Student: What is the target?

Tutor: It is a leucine-rich repeat protein from Maleae, the apple and pear tribe, and the sequence may cover just one domain.

Student: And where is the site? Here are the sequences.

Target: MTTRLDAAILPRNETDRLALLDFKDRITQDPLNVMSSWNDSTDFCSWVGVTCNPSTKKVSILKLNSRELAGSIPASIGNLTYLTAINLTNNDFHGEIPQEIGRLRSLQYLNLSGNSFRGKLPANISHCMELSVLDVSSNELIGSIPNEFSSLLKLTYLWLARNNLTGSIPKWI

Starting nanobody: QVQLVESGGALVQPGGSLRLSCAASGFEDSPPLLRWYRQAPGKEREWVAGMNGKDGSTSYEDSVKGRFTISRDDARNTVYLQMNSLKPEDTAVYYCNVQLEIQYWGQGTQVTVSS

Computed backbone of the complex, before any changes:
Amino acid sequence: MTTRLDAAILPRNETDRLALLDFKDRITQDPLNVMSSWNDSTDFCSWVGVTCNPSTKKVSILKLNSRELAGSIPASIGNLTYLTAINLTNNDFHGEIPQEIGRLRSLQYLNLSGNSFRGKLPANISHCMELSVLDVSSNELIGSIPNEFSSLLKLTYLWLARNNLTGSIPKWI
Amino acid sequence: QVQLVESGGALVQPGGSLRLSCAASGFEDSPPLLRWYRQAPGKEREWVAGMNGKDGSTSYEDSVKGRFTISRDDARNTVYLQMNSLKPEDTAVYYCNVQLEIQYWGQGTQVTVSS
Repeated sequence: MTTRLDAAILPRNETDRLALLDFKDRITQDPLNVMSSWNDSTDFCSWVGVTCNPSTKKVSILKLNSRELAGSIPASIGNLTYLTAINLTNNDFHGEIPQEIGRLRSLQYLNLSGNSFRGKLPANISHCMELSVLDVSSNELIGSIPNEFSSLLKLTYLWLARNNLTGSIPKWI
Repeated sequence: QVQLVESGGALVQPGGSLRLSCAASGFEDSPPLLRWYRQAPGKEREWVAGMNGKDGSTSYEDSVKGRFTISRDDARNTVYLQMNSLKPEDTAVYYCNVQLEIQYWGQGTQVTVSS
């Protein structure tokens, strides 16, 4: 006998799912069809480029490097609060790096190199107190390095080459 | 899958030299940080040397400066640690480390400096 009411679908990790779907919605070119794995028939922890913490099932790594993707990063990236690593290297991402990356308090690795990001480096990256690696080289970034980055005491790798940045490299690096 | 395999550890006399190798495989991109660590018995693992993967710049823990040299061979995907003027205090298991989205570690190679 089929019941009219199945067990309630728990909305656990729904914040992460929605943030990932927002990211997919911002993809404008996907010639390798990478985003086809991001669909309702599979758990988002199995989506190409997505790694979850095995105990919490929260997204910990977003890695889509060298996938010929074009698009932009939505502000909702900041809702993936368990992220420890983002690697979008060597794609055609554009637009500004969202200030909401600063909400990622567990972020240790941020690599956006080899894209078409524009605008200024967000000062709010300084809120990622665990950040060890920041690479935004080979983009179209402007402005100066935010003085707030002096607070990133765990930062051991900072690569900014091949941008339109101004000013000198701060001495505290 | 990413793998790091260290080799070259040996028993040597004080004042001797060794070259450690770390063969790397399974990486899609050049890692931004390449490092050597060591761990003596009963002590915590400590950083020894590092190299920026993009520009080749190097750094060293004070007790090894002038004696140890980190280098790499991009064609062979191998990182080296040349250790000269070895001292009993350098006795440890040496680990290769690569920083990407996570840190990758080899299994280590034993260096013993004893007369």

Tutor: It lies mainly across the target's strands. Ile61, Ala85, Tyr109, Val133, Tyr157 and Trp159 offer nonpolar and aromatic surface, while Lys63, Asn87, Asn111 and Asp135 supply charges and hydrogen-bonding groups. Asn65, Ser113, Ser137 and Thr156 sit in adjoining loops. Numbering is sequential along each chain, with no antibody scheme. All structures and binding effects discussed here are computed, and none is measured.

Student: The starting nanobody is the current lead. What happens with D29T/P32W, both in CDR1?

Tutor: That candidate ranks worse. In the lead, binder Asp29 hydrogen-bonds to target Asn65, and binder Pro32 rests against target Tyr157. Afterward the nanobody cannot be placed reliably, so the new contacts are unknown. Lost charge or added bulk could be responsible, and the pair does not separate them.

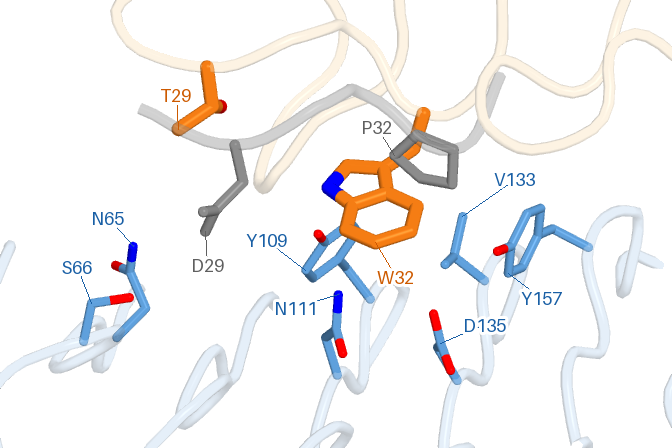
D29T/P32W near target Asn65 and Tyr157, with old side chains in gray, new ones in orange and target residues in blue. In every panel, a dashed line is a polar contact in that particular model; the text goes by what most predictions agree on, which may be fewer bonds.

Student: What about K54R, in CDR2?

Tutor: It ranks about the same, so the lead stands. Binder Lys54 forms a salt bridge with target Asp135, hydrogen-bonds to Ser137 and lies against Trp159. Arginine does all of this too, which suggests that either long, positive side chain suits the spot.

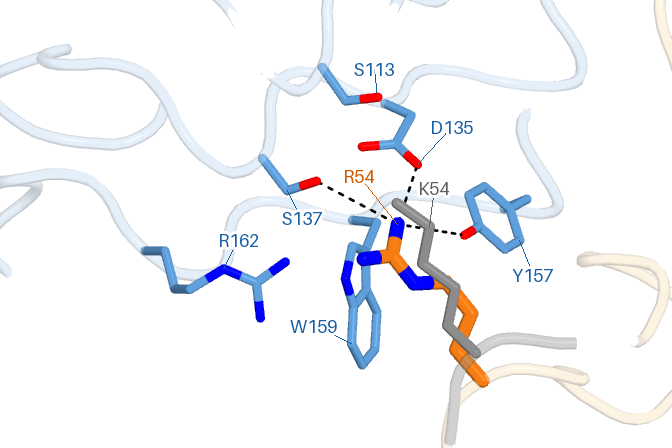
K54R with target Asp135, Ser137 and Trp159.

Student: And D29E on its own?

Tutor: Predicted binding is essentially unchanged, and the replacement is not kept. The longer glutamate retains the charge but only grazes target Asn65, where aspartate makes a hydrogen bond. Meanwhile, binder Lys54 gains contact with target Tyr157, which may offset the loss.

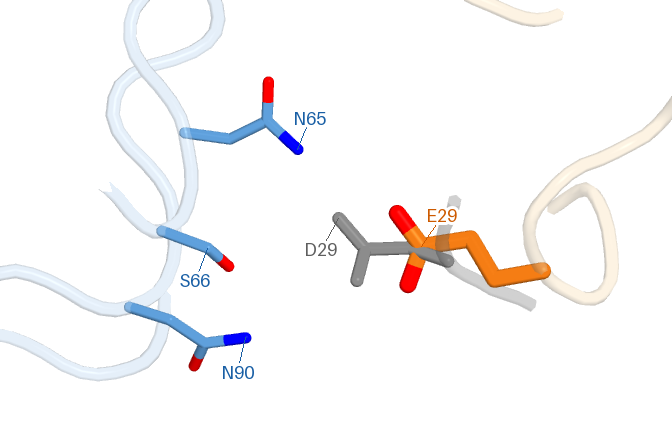
D29E beside target Asn65, Ser66 and Asn90.

Student: How does K54I/E101I fare, spanning CDR2 and CDR3?

Tutor: It ranks far worse. Binder Glu101 lies against target Ile61, Ala85 and Tyr109, forms a salt bridge with Lys63 and hydrogen-bonds to Asn87. Isoleucine can supply neither that polar pairing nor the one between binder Lys54 and target Asp135. No dependable pose emerges. Losing both charges is a plausible cause, though their shares are unknown.

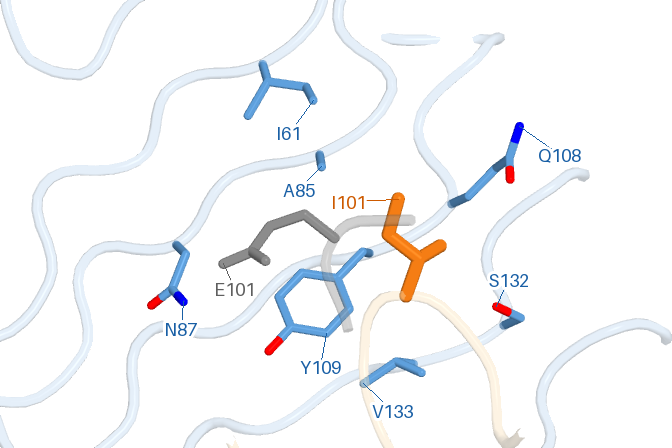
E101I near target Ile61, Ala85, Asn87 and Tyr109.

Student: What does E28D do in CDR1?

Tutor: It is predicted to boost binding, and this candidate becomes the current lead. Binder Glu28 only brushes target Lys63 and Asn65, whereas Asp28 forms a salt bridge with Lys63. The charge is the same, so the shorter side chain probably positions it better.

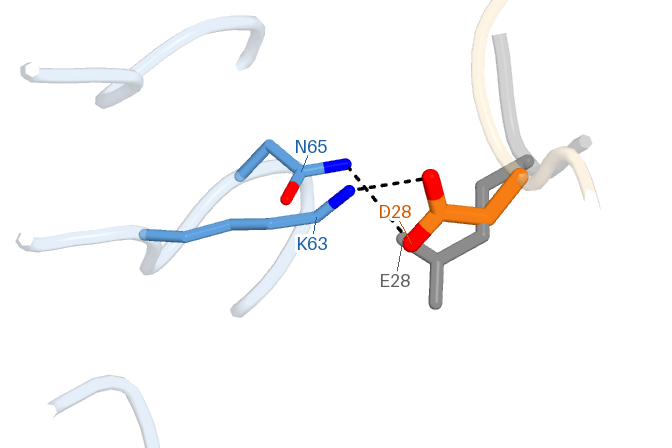
E28D beside target Lys63 and Asn65.

Student: From that lead, what about D28N/D29Y?

Tutor: The pair ranks far worse. In the lead, binder Asp28 pairs with target Lys63, and binder Asp29 hydrogen-bonds to target Asn65 and Asn87. The replacements remove both negative charges and add a large ring, and the binding pose becomes uncertain. This patch may need acidic partners, although the ring could also be at fault.

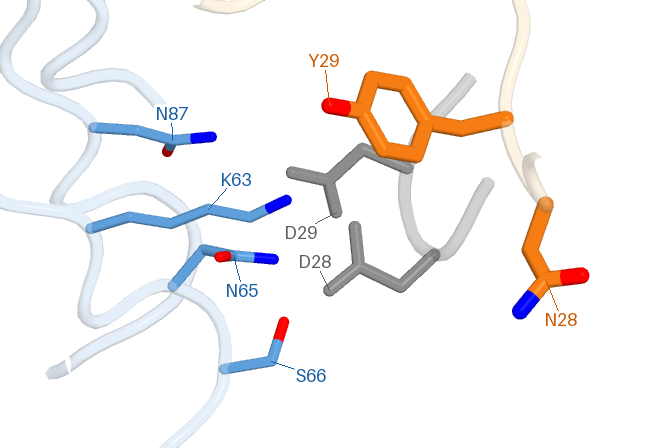
D28N/D29Y near target Lys63, Asn65 and Asn87.

Student: What comes of K54W?

Tutor: It is predicted to diminish binding, and no trustworthy pose shows where the ring would go. Tryptophan might seem a good neighbor for target Trp159, but it cannot reproduce the salt bridge from binder Lys54 to target Asp135. Since arginine is tolerated here, positive charge appears to matter.

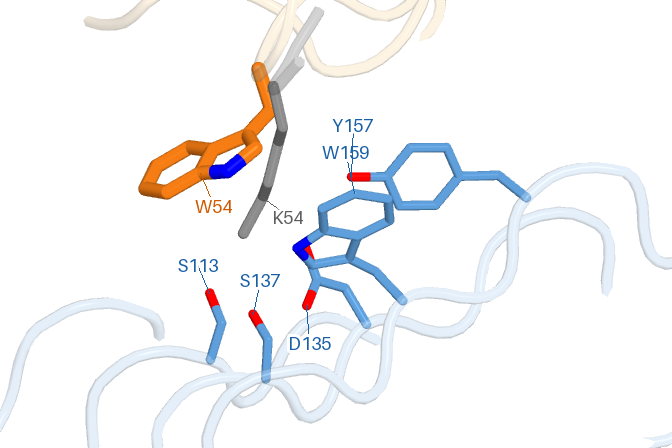
K54W near target Asp135, Ser137 and Trp159.

Student: And L33F, in CDR1?

Tutor: It ranks worse. Binder Leu33 touches target Tyr157, while phenylalanine also reaches Tyr109 and Val133, and binder Arg35 gains a hydrogen bond to target Ser132. However, binder Asp29 and Lys54 lose their hydrogen bonds to target Asn65 and Ser137, and binder Pro32 leaves Tyr157. The ring seems to make its contacts at the expense of the surrounding fit.

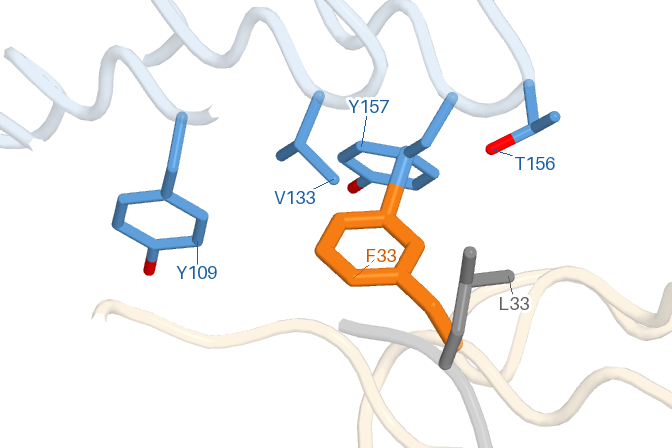
L33F with target Tyr109, Val133 and Tyr157.

Student: How about Q99W, in CDR3?

Tutor: The ranking hardly moves, so Gln99 stays. That binder glutamine sits against target Val133, and tryptophan extends the contact to Tyr109 and Ser132. There is apparently room for a ring, but the contacts do not explain why it brings no gain.

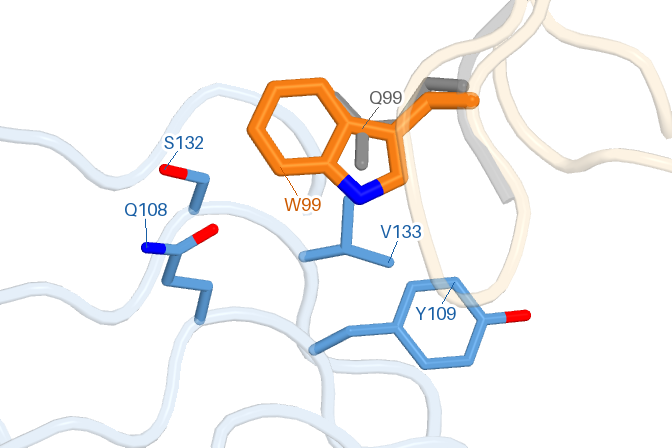
Q99W with target Tyr109, Ser132 and Val133.

Student: What is the result for P32V?

Tutor: This candidate ranks better and takes over as the current lead, with Asp28 retained. Binder Pro32 touches target Tyr157, and valine keeps that contact while adding Val133. A small, branched, nonpolar side chain probably fits this hydrophobic patch well. Removing proline may also let the loop settle differently.

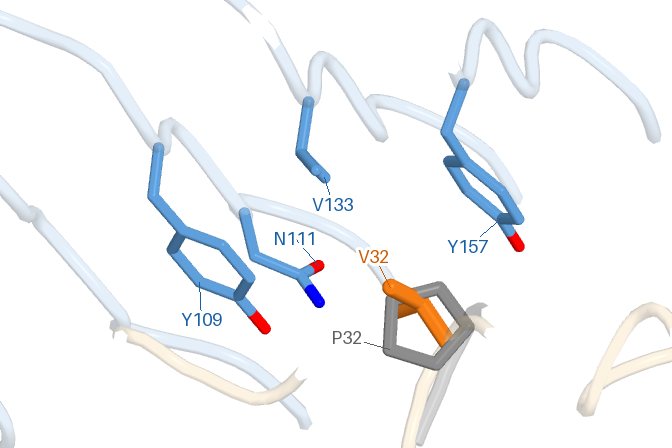
P32V with target Val133 and Tyr157.

Student: Then what about D29S/V32R?

Tutor: Together they are predicted to diminish binding sharply. In the current lead, binder Asp29 forms a salt bridge with target Lys63 and a hydrogen bond to Asn65, while binder Val32 meets target Val133 and Tyr157. Serine removes the acid, and arginine brings a charge to a nonpolar patch. The resulting pose is too uncertain to interpret, and this pair alone cannot apportion the loss.

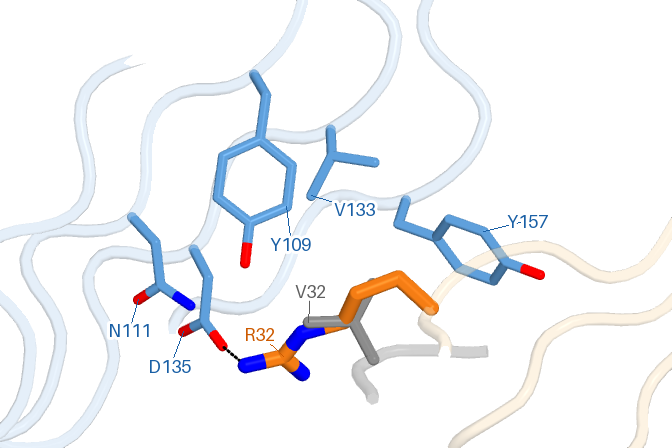
V32R near target Tyr109, Val133 and Tyr157.

Student: Does L100F, in CDR3, change anything?

Tutor: It ranks level with the lead and is not carried forward. Leucine and phenylalanine alike make only glancing contact with target Tyr109. This binder position seems too peripheral for a ring to add much.

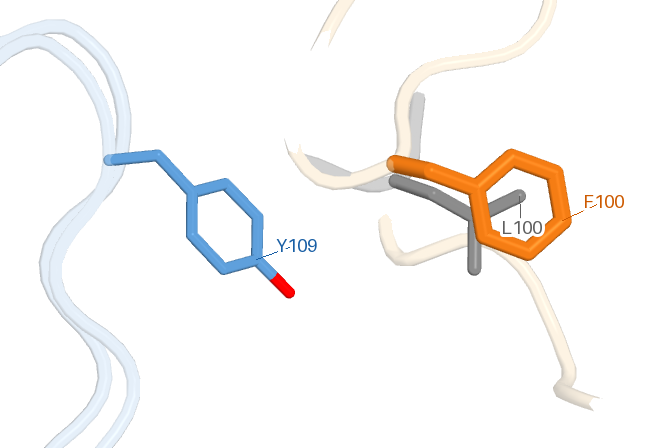
L100F beside target Tyr109.

Student: What happens with V32R alone?

Tutor: It ranks far worse. The snug contact of binder Val32 with target Val133 and Tyr157 gives way to an arginine that merely skims Asn111 and Tyr157. Binder Asn52 gains contact with target Tyr157, evidently without compensating. Arginine is therefore enough for a large predicted loss, probably because it is too long and polar for this spot.

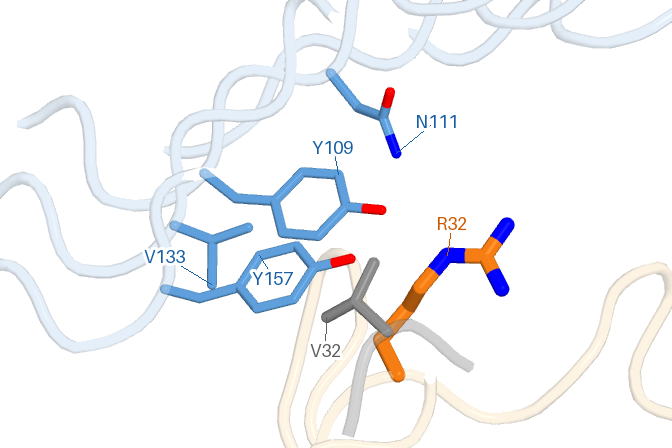
V32R with target Asn111, Val133 and Tyr157.

Student: And L33W?

Tutor: That replacement is predicted to diminish binding. Tryptophan touches target Tyr157 just as leucine does, and binder Asp28 gains a hydrogen bond to target Asn65. But binder Asp29 and Glu101 lose their hydrogen bonds to target Asn65 and Asn87, and binder Gln99 leaves target Val133. As with phenylalanine, a ring here appears to unsettle other parts of the interface.

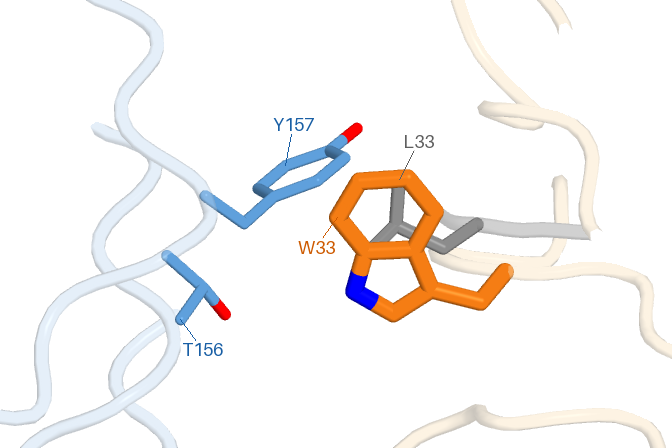
L33W beside target Thr156 and Tyr157.

Student: How does N52V do in CDR2?

Tutor: It ranks about the same, and the lead is unchanged. Binder Asn52 has only light contact with target Tyr157 and Trp159, whereas valine settles against Trp159. Elsewhere, binder Asp29 loses its salt bridge to target Lys63 and its hydrogen bond to Asn65. The gain and the losses may cancel.

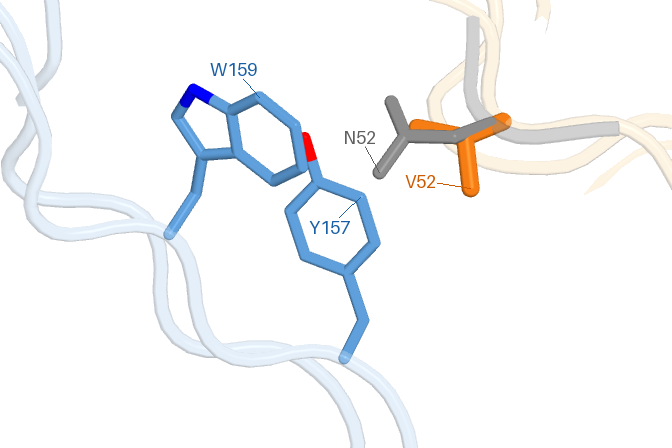
N52V with target Tyr157 and Trp159.

Student: What about V32W?

Tutor: The prediction is for greatly diminished binding. Unlike valine, which rests on target Val133 and Tyr157, tryptophan holds no consistent contact with the target. Binder Asp29 also loses its salt bridge to target Lys63. Being hydrophobic is apparently not enough at binder position 32, where size seems to count as well.

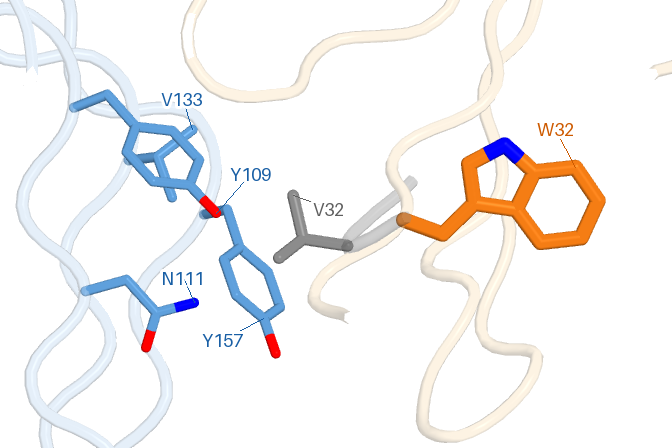
V32W near target Tyr109, Val133 and Tyr157.

Student: And D29E/N52Y, across CDR1 and CDR2?

Tutor: This candidate ranks better and becomes the current lead. Binder Glu29 keeps the salt bridge to target Lys63 and hydrogen-bonds to Asn87 in place of Asn65. Binder Tyr52 lies against target Tyr157 and Trp159, which asparagine only grazes. Aromatic contact is an appealing explanation, but neither replacement can take sole credit: D29E alone is neutral in a different background, and N52Y is never assessed alone.

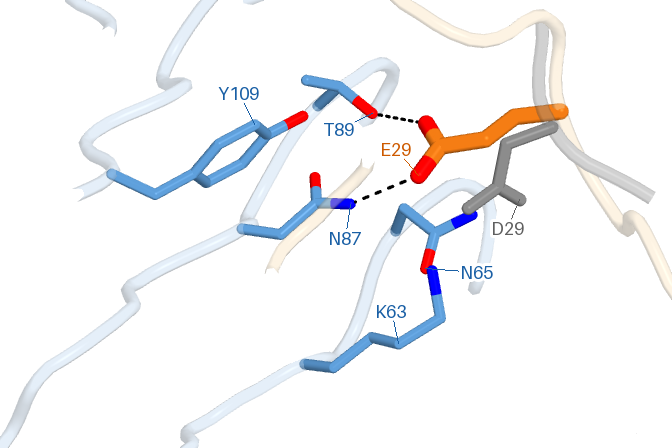
D29E with target Lys63, Asn65 and Asn87.

Student: Which design is best overall?

Tutor: That last candidate, which carries E28D/D29E/P32V/N52Y. It ranks far better than the starting nanobody, and its interface is predicted with confidence.

Final nanobody: QVQLVESGGALVQPGGSLRLSCAASGFDESPVLLRWYRQAPGKEREWVAGMYGKDGSTSYEDSVKGRFTISRDDARNTVYLQMNSLKPEDTAVYYCNVQLEIQYWGQGTQVTVSS

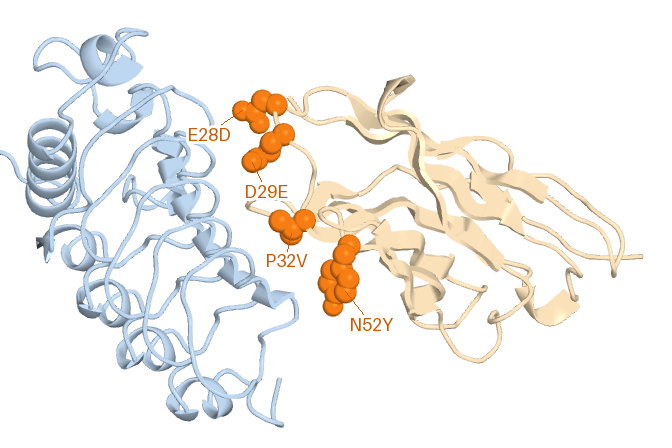
The whole final complex, with the target in pale blue, the binder in pale orange and side chains that differ from the start as orange spheres.

Student: So what does this target want from a binder?

Tutor: The predictions favor matched charges on either side of a closely fitted hydrophobic patch. On one side, binder Asp28, Glu29 and Glu101 pair with target Lys63, and the two glutamates also hydrogen-bond to Asn87. Aspartate does better than glutamate at position 28, while either acid is workable at 29. On the other side, target Asp135 favors lysine or arginine at binder position 54.

Between them, the predictions favor a compact nonpolar residue at binder position 32, where valine meets target Tyr109, Val133 and Tyr157, and leucine at 33. Binder Tyr52 covers target Tyr157 and Trp159, although its benefit is seen only together with Glu29. Binder Asp55 and Gln99 complete the interface against target Trp159 and Val133, respectively.

The replacements to avoid are arginine or tryptophan at binder position 32, large rings at 33 and tryptophan at 54. Removing the acids at 28, 29 or 101 also looks risky, though that evidence comes only from paired replacements. Rings at 99 and 100 are tolerated but bring no predicted gain, so added bulk seems worthwhile only where it fits and leaves the charge pairs and neighboring contacts in place.